# A methionine among charges: varying a minibinder against a DUF3848 protein

On one helix of the DUF3848 domain-containing protein from Eubacteriales sits a methionine, a flexible, oily side chain in a site crowded with charged ones. That site was the target for a 92-residue helical minibinder. Every structure and every effect on binding described here came from computational prediction, and none was measured.

Target sequence: MNDYMTALHQRFFREPDFAELEKEMEQTRQEVRDCLDKPQRRKLMQLVDAQNLLREKTSLASFIAGFKLAWGIAKELEADGLYSFDCEQEQRACKAAEQEVTPRGKETG

Starting binder: SSAEDRVNEIQKMLYELEAAILKYDKSGGEDKEELYEKAIKEYKKFKADVEEMREEIERNRGNYEEEEAKTMLMRLDRYSLQIDQLVDVYLN

Structure prediction before any mutation:
Amino acid sequence: MNDYMTALHQRFFREPDFAELEKEMEQTRQEVRDCLDKPQRRKLMQLVDAQNLLREKTSLASFIAGFKLAWGIAKELEADGLYSFDCEQEQRACKAAEQEVTPRGKETG
Amino acid sequence: SSAEDRVNEIQKMLYELEAAILKYDKSGGEDKEELYEKAIKEYKKFKADVEEMREEIERNRGNYEEEEAKTMLMRLDRYSLQIDQLVDVYLN
């Protein structure tokens, strides 16, 4: 499952446009960096790296959660039969007073 | 698209290059100069690949939906920035 979702994310997820926020983040990083010695710059870079990784993990996790939610909703709608073009086309039972070949389609829940 | 697949490959190169830079930084032995030269070589190739892809996207802008082109360019800029930050801290 996770390998499949990673591949789907890579292929279909479109990055939102946060270019201005990213520019502001980099400007602030550089201002802080300029006040730091080398060991402190390494610590700042470690924080930046962790935030980048968190961003990537959160993006994938959100993609997976959205997919699972949509699939679960679609599965419940199909099982209930409340709204479906296929169900409507198959279930002319209420209107099939003149033709009762198949009075009931896919009923049951 | 084919172009988006190439940007995805550049992202994979980014992760590999990050690993190479951190491996160099943690080394302290006889292989440190070799790891430095490898990281520099991969960094130069990465920057060249990003620039080539940027130029290709801009040259062929009319072949893409506007949002598609913007997204690919934003991704390339982010990857380039990420690696420049690492190089600044760990290789300089």

The starting binder met the target mainly through helix 3, with helix 1 adding salt bridges. Each candidate was made from the best design so far, called the reference, and compared with it. All mutations were in the binder.

## 1. Tyr15His and Val89Glu

Tyr15, on helix 1, only grazed the target's Glu56, while Val89, on helix 3, rested against its Arg42 and Met45. With Tyr15His and Val89Glu, predicted affinity fell below that of the reference.

The binder adopted a different pose. His15 hydrogen-bonded to the target's Asn52, and Glu89 formed salt bridges with Arg33 and Arg41 and a backbone hydrogen bond with Lys38. These polar links may have been a poor trade for valine's packing, though either mutation could have been responsible.

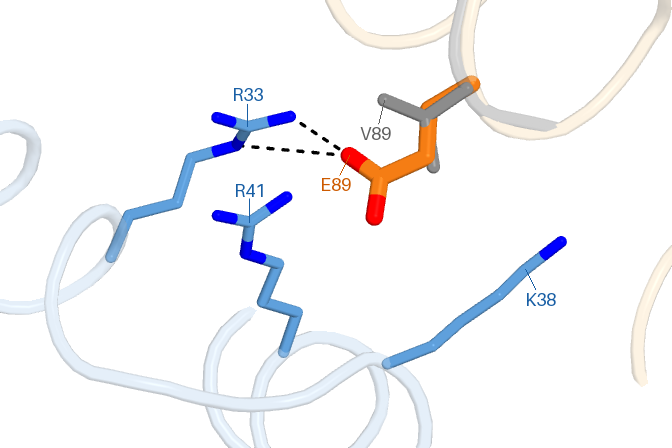
Val89Glu with target Arg33, Lys38 and Arg41, the old binder laid onto the new pose; the old side chain is gray, the new one orange and the target's residues blue. These views use one predicted model apiece and draw its polar contacts as dashes; the description keeps to bonds found in a majority of the models.

## 2. Glu4Leu and Leu86Tyr

Glu4, on helix 1, had a salt bridge to the target's Arg14, and Leu86, on helix 3, lay against its Met45. The Glu4Leu and Leu86Tyr variant was a keeper: predicted to bind far better, it became the reference.

Leu4 leaned on the target's Arg11. Tyr86 kept the Met45 contact and also reached the target's Asp49, forming a hydrogen bond. A ring with a polar tip plausibly suited this boundary between oily and charged surface, but the two mutations shared the credit.

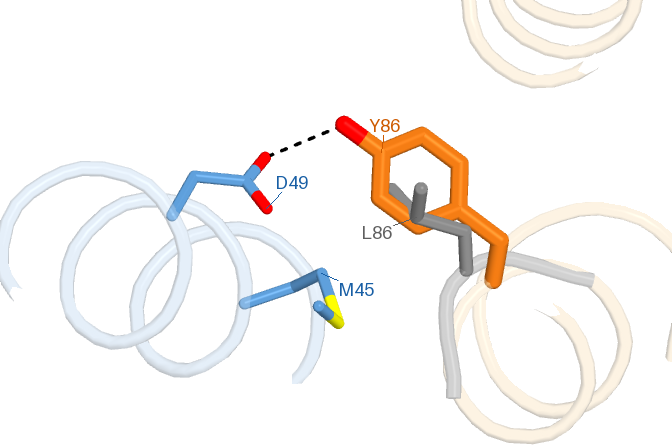
Leu86Tyr beside target Met45 and Asp49.

## 3. Lys70Tyr and Arg78His

Lys70Tyr and Arg78His replaced two positive residues on helix 3. Lys70 had paired with the target's Asp17, and Arg78 with its Glu15 and Glu22, while lying against the like-charged Arg55. Here was the deal: predicted binding was far worse.

The pose shifted. Tyr70 hydrogen-bonded to the target's Glu20, His78 hardly reached its Glu26, and the binder's Met74 and Arg75 lost packing contacts. Removing two positive charges probably loosened the hold on this acidic stretch.

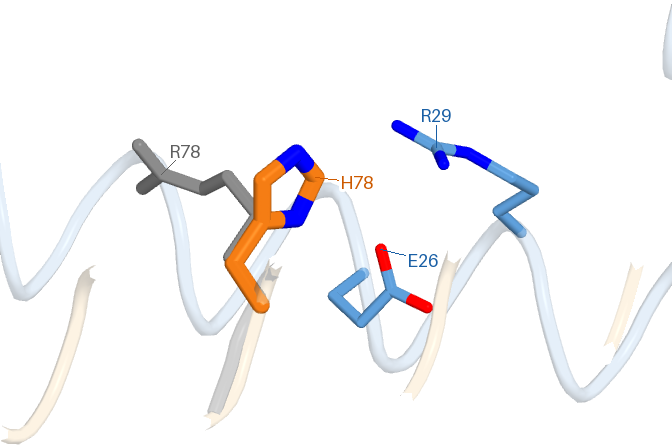
Arg78His near target Glu26 and Arg29, with the old binder laid onto the new pose.

## 4. Asn8Thr and Tyr86Asp

Asn8, on helix 1, brushed the target's Gln10, while Tyr86 spanned its Met45 and Asp49. The takeaway for Asn8Thr with Tyr86Asp was that modelled binding deteriorated sharply.

No reliable pose emerged, so there were no new contacts to read. Aspartate was the likelier culprit, since it removed the ring and would have brought a negative charge toward the target's Asp49.

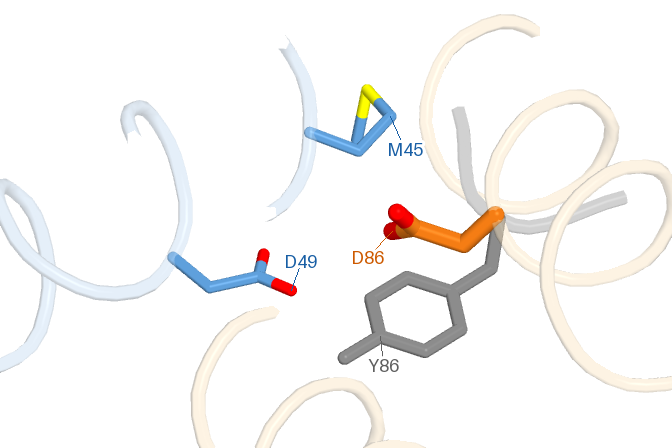
Tyr86Asp with target Met45 and Asp49.

## 5. Glu67Asp

Glu67Asp shortened a helix 3 side chain that had scarcely touched the target's Arg14. In the prediction, it appeared to boost binding, and it was carried forward.

Asp67 settled against Arg14 and formed a salt bridge. Because the charge was unchanged, the gain probably came from geometry, with the shorter, less flexible side chain holding its carboxylate where the arginine could use it.

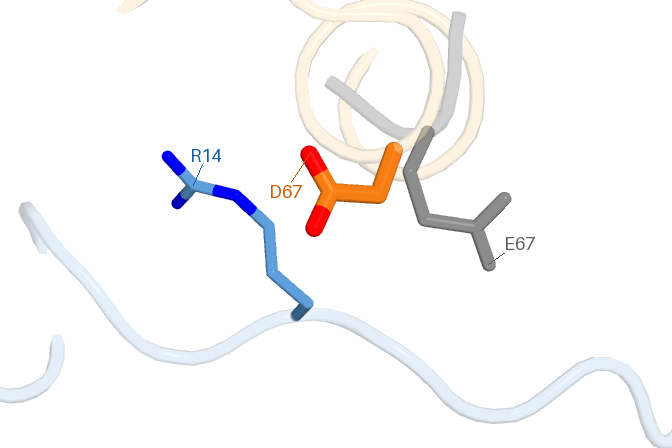
Glu67Asp beside target Arg14.

## 6. Asp88Gln and Val89Asp

Near the end of helix 3, Asp88 had a salt bridge to the target's Arg33, and Val89 sat against its Arg42 and Met45. The variant carrying Asp88Gln and Val89Asp was expected to associate far less readily than the reference.

The binder could not be placed with confidence. Losing a charge pair, putting a carboxylate where valine had covered the methionine, or both could have explained this.

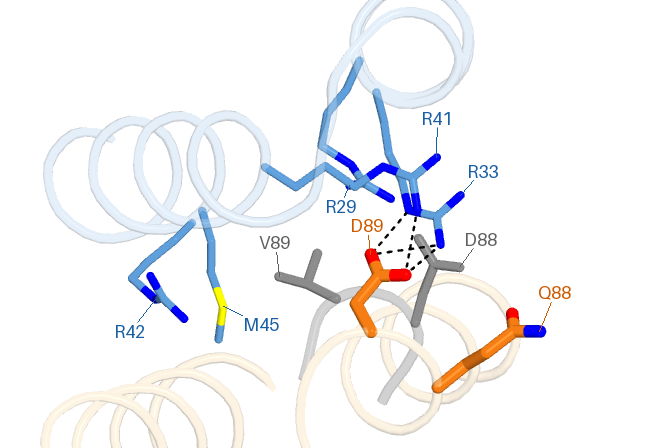
Asp88Gln and Val89Asp with target Arg33, Arg41, Arg42 and Met45.

## 7. Tyr90Asp

Next came Tyr90Asp, which removed a helix 3 ring lying against the target's Arg42 and Met45. Relative to the reference, predicted affinity was greatly lowered.

Asp90 made a salt bridge with Arg42, but the packing was gone, as was the hydrogen bond from binder Gln85 to target Glu26. This single mutation suggested that covering the methionine and the arginine's long side chain mattered more here than matching the arginine's charge.

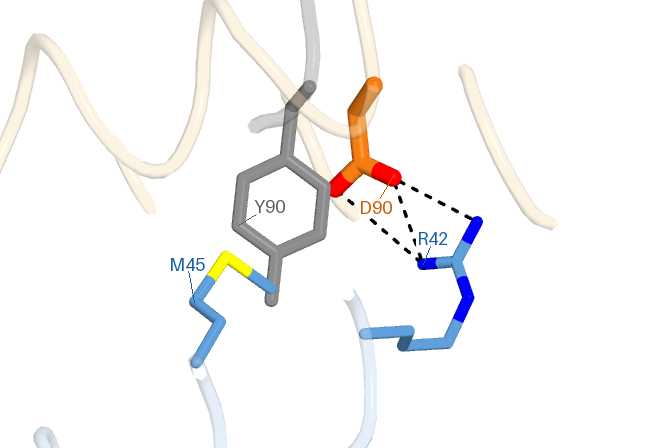
Tyr90Asp beside target Arg42 and Met45.

## 8. Tyr86His

Tyr86His put a smaller ring where tyrosine had touched the target's Met45 and hydrogen-bonded to its Asp49. The computed verdict was no real gain or loss, and the reference kept its tyrosine.

His86 preserved both the Met45 packing and the Asp49 hydrogen bond. Either ring could apparently do the two jobs, since each offers a flat face and a hydrogen-bond donor.

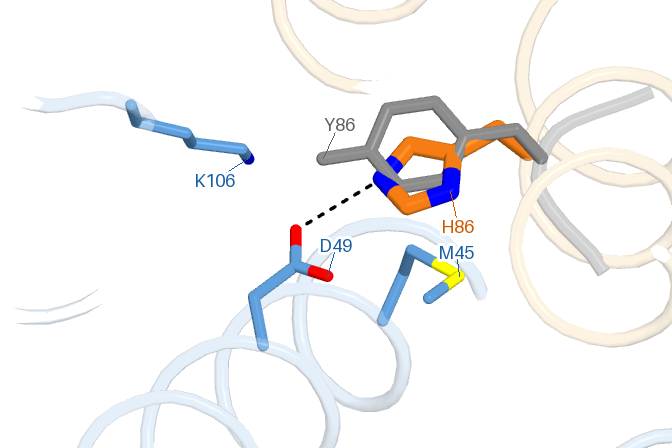
Tyr86His with target Met45, Asp49 and Lys106.

## 9. Leu81Ala

Leu81Ala trimmed a helix 3 side chain that rested on the target's Glu26. The story with this variant was weaker predicted binding.

Ala81 still touched Glu26, but contacts changed elsewhere. The binder's Met74 and Gln82 gained partners, while Leu4 lost its packing on target Arg11, and Asp67 and Glu68 lost theirs on target Arg14. Leucine's bulk may have helped seat the binder so that those distant contacts could form.

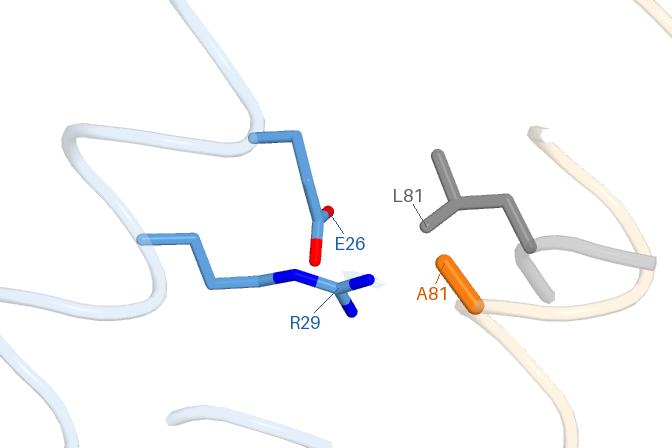
Leu81Ala near target Glu26 and Arg29.

## 10. Gln82Asp and Tyr90Asn

On helix 3, Gln82 lightly touched the target's Asn52 and Arg55, and Tyr90 covered its Arg42 and Met45. The upshot of Gln82Asp with Tyr90Asn was a steep decline in modelled binding.

Both new residues made hydrogen bonds, Asp82 to Asn52 and Asn90 to Arg42. As with Tyr90Asp, however, the ring's packing vanished and binder Gln85 lost its bond to target Glu26. That resemblance pointed toward position 90, without clearing Gln82Asp.

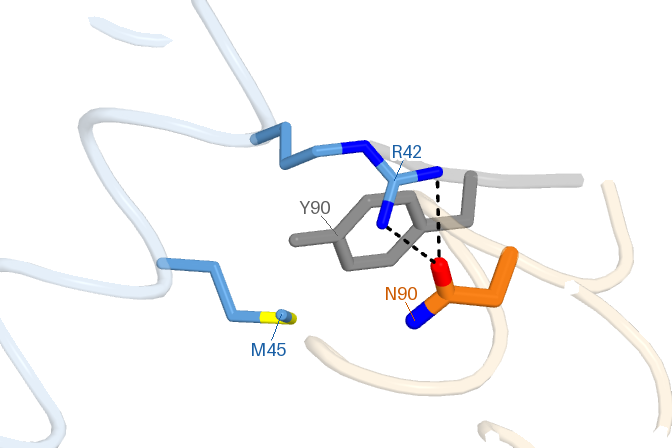
Tyr90Asn beside target Arg42 and Met45.

## 11. Tyr86Phe and Tyr90His

Tyr86Phe and Tyr90His changed both tyrosines on the target's Met45, the first of which also held its Asp49 and the second its Arg42. By the prediction, the pair appeared to compromise binding severely.

There was no trustworthy pose to inspect. Phenylalanine lacks the hydroxyl for bonding to Asp49, and histidine is smaller and more polar than tyrosine, so either could have hurt. Simply keeping two aromatic rings seemed insufficient.

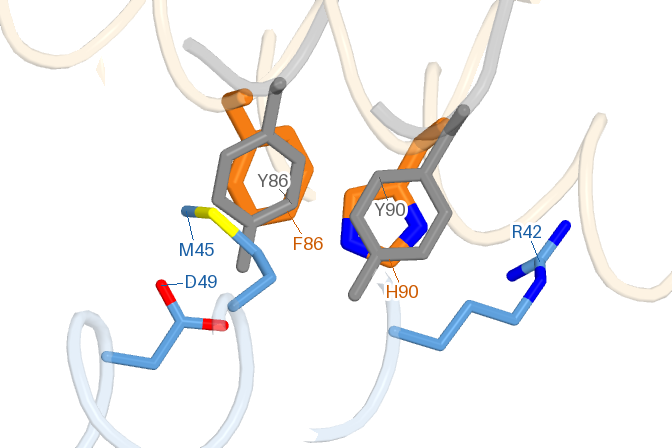
Tyr86Phe and Tyr90His with target Arg42, Met45 and Asp49.

## 12. Leu81Arg and Val89Met

Leu81Arg and Val89Met lengthened two side chains, one resting on the target's Glu26 and the other on its Arg42 and Met45. This candidate was predicted to associate much less readily than the reference.

Arg81 kept the Glu26 contact and added a salt bridge to target Glu22, while Met89 lay against target Arg41, Arg42 and Met45. These reasonable-looking contacts did not explain the loss.

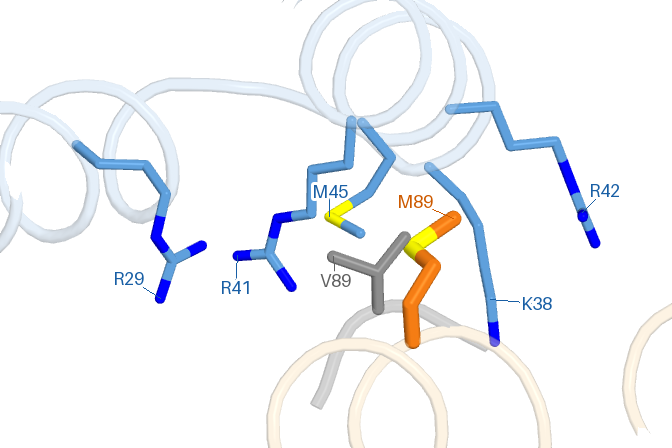
Val89Met among target Lys38, Arg41, Arg42 and Met45.

## 13. Arg75Lys and Tyr86Asn

Arg75, on helix 3, skimmed the target's Gln10 and Glu15, while Tyr86 engaged its Met45 and Asp49. With Arg75Lys and Tyr86Asn, computed affinity was lower than the reference's.

Lys75 stayed as loosely engaged as the arginine had been, but Asn86 made only glancing contact with Met45 and Asp49. Asparagine can donate a hydrogen bond, yet it probably lacked the reach and surface of tyrosine or histidine.

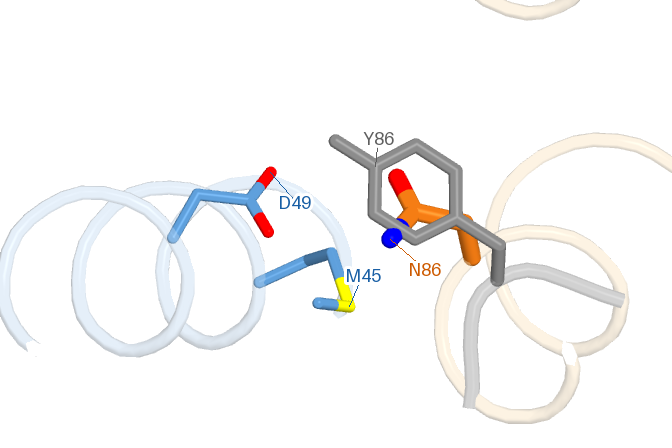
Tyr86Asn beside target Met45 and Asp49.

## 14. Gln85Asp

Gln85, on helix 3, hydrogen-bonded to the target's Glu26 and lay along its Arg29 and Met45. The Gln85Asp variant was one to drop, with far worse predicted binding.

Its placement on the target was uncertain. A likely reason was that aspartate is shorter, cannot donate glutamine's hydrogen bond, and would have faced Glu26 with a like charge.

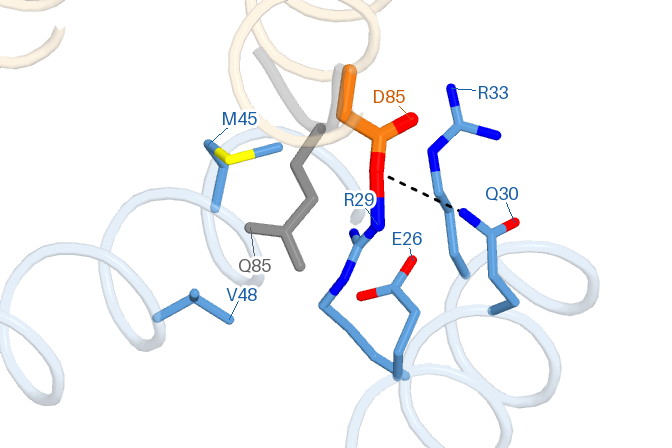
Gln85Asp with surrounding target residues, including Glu26, Arg29 and Met45.

## 15. Gln11Glu and Tyr64Phe

The binder's Gln11, on helix 1, just reached the target's Glu56, and Tyr64, in a loop, had no consistent target contact. The takeaway for Gln11Glu with Tyr64Phe was that expected binding deteriorated badly.

Glu11 put a negative charge close to Glu56, while Phe64 still had no steady partner. The binder's Met74, Arg75 and Gln82 gained contacts, but Leu4 lost target Arg11 and Asp67 lost target Arg14. Repulsion may have unsettled the interface, although an indirect effect from the loop remained possible.

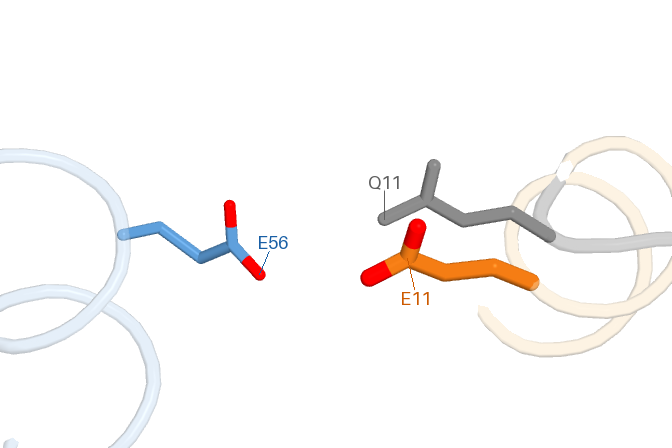
Gln11Glu beside target Glu56.

## 16. Asp25Gln

Asp25Gln neutralized a helix 1 residue that formed a salt bridge with the target's Arg42. As modelled, it appeared to compromise binding.

Gln25 was left with only a faint contact to Arg42. With no other mutation present, the missing charge pair was the simplest explanation.

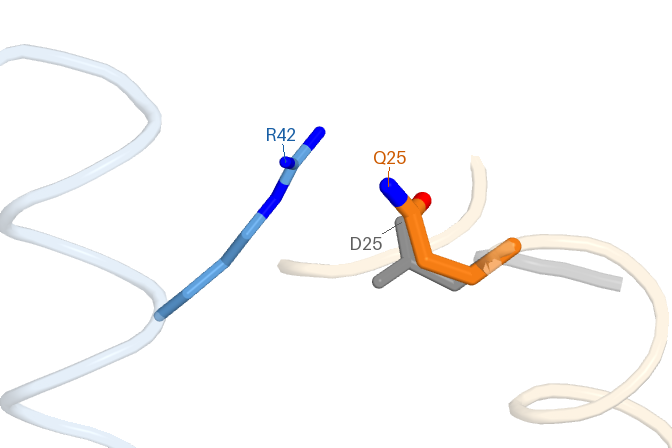
Asp25Gln beside target Arg42.

## 17. Arg78Lys and Gln85Arg

Arg78 paired with the target's Glu15 and Glu22 but sat near its positive Arg55, and Gln85 touched its Glu26, Arg29 and Met45. The variant with Arg78Lys and Gln85Arg was predicted to associate more readily than the reference, and replaced it.

Lys78 formed a salt bridge with target Glu56. Arg85 formed one with Glu26 and kept the packing on Arg29 and Met45, despite Arg29's like charge. Elsewhere, binder Asn8 settled against target Gln10, and binder Arg75 hydrogen-bonded to the backbone of Gln10 and Phe13. Better charge pairing probably helped, though neither mutation was tested alone.

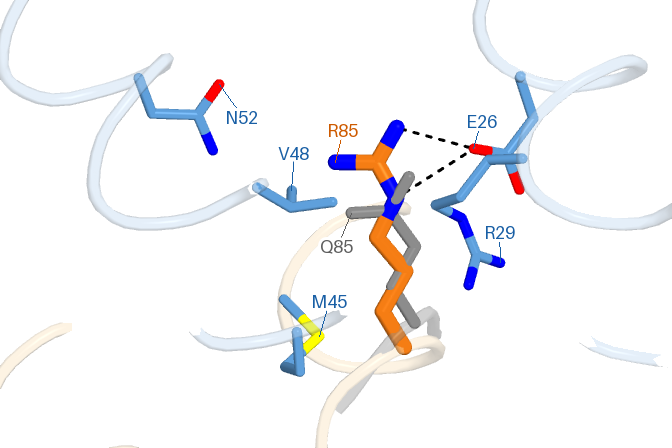
Gln85Arg with target Glu26, Arg29, Met45, Val48 and Asn52.

## The best design and what the target wants

Candidate 17 was the best overall and was predicted to bind far better than the start, with a confidently modelled interface. It carried Glu4Leu, Glu67Asp, Arg78Lys, Gln85Arg and Leu86Tyr.

Final binder: SSALDRVNEIQKMLYELEAAILKYDKSGGEDKEELYEKAIKEYKKFKADVEEMREEIERNRGNYEEDEAKTMLMRLDKYSLQIDRYVDVYLN

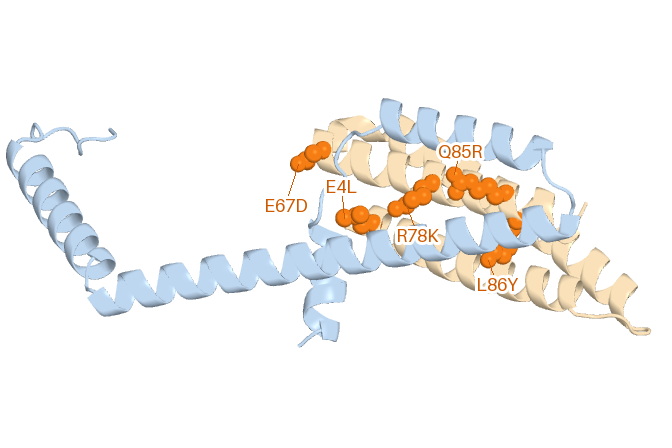
The whole final complex, with the target pale blue, the binder pale orange and the side chains that differ from the start as orange spheres.

The predictions favored a binder that surrounded the target's Met45 with positions 85, 86, 89 and 90 of helix 3. Position 86 did best with a ring that could also hydrogen-bond to target Asp49, either tyrosine or histidine. Position 90 favored tyrosine, and position 85 a long hydrogen-bond donor, glutamine or arginine, facing target Glu26. Leucine beat alanine at 81, and valine remained the choice at 89, although its replacements were only tried alongside other mutations.

Around that core, the predictions favored complementary charges. The best design used aspartates at 25, 67 and 88 against the target's Arg42, Arg14 and Arg33, with single mutations supporting the first two, and a positive residue at 78 within reach of a target glutamate.

They argued against short polar or acidic side chains around Met45, even ones that gained a salt bridge, and against negative charges facing the target's Glu26, Asp49 or Glu56. The favored approach was to keep the methionine covered and add charge pairs only where that packing survived.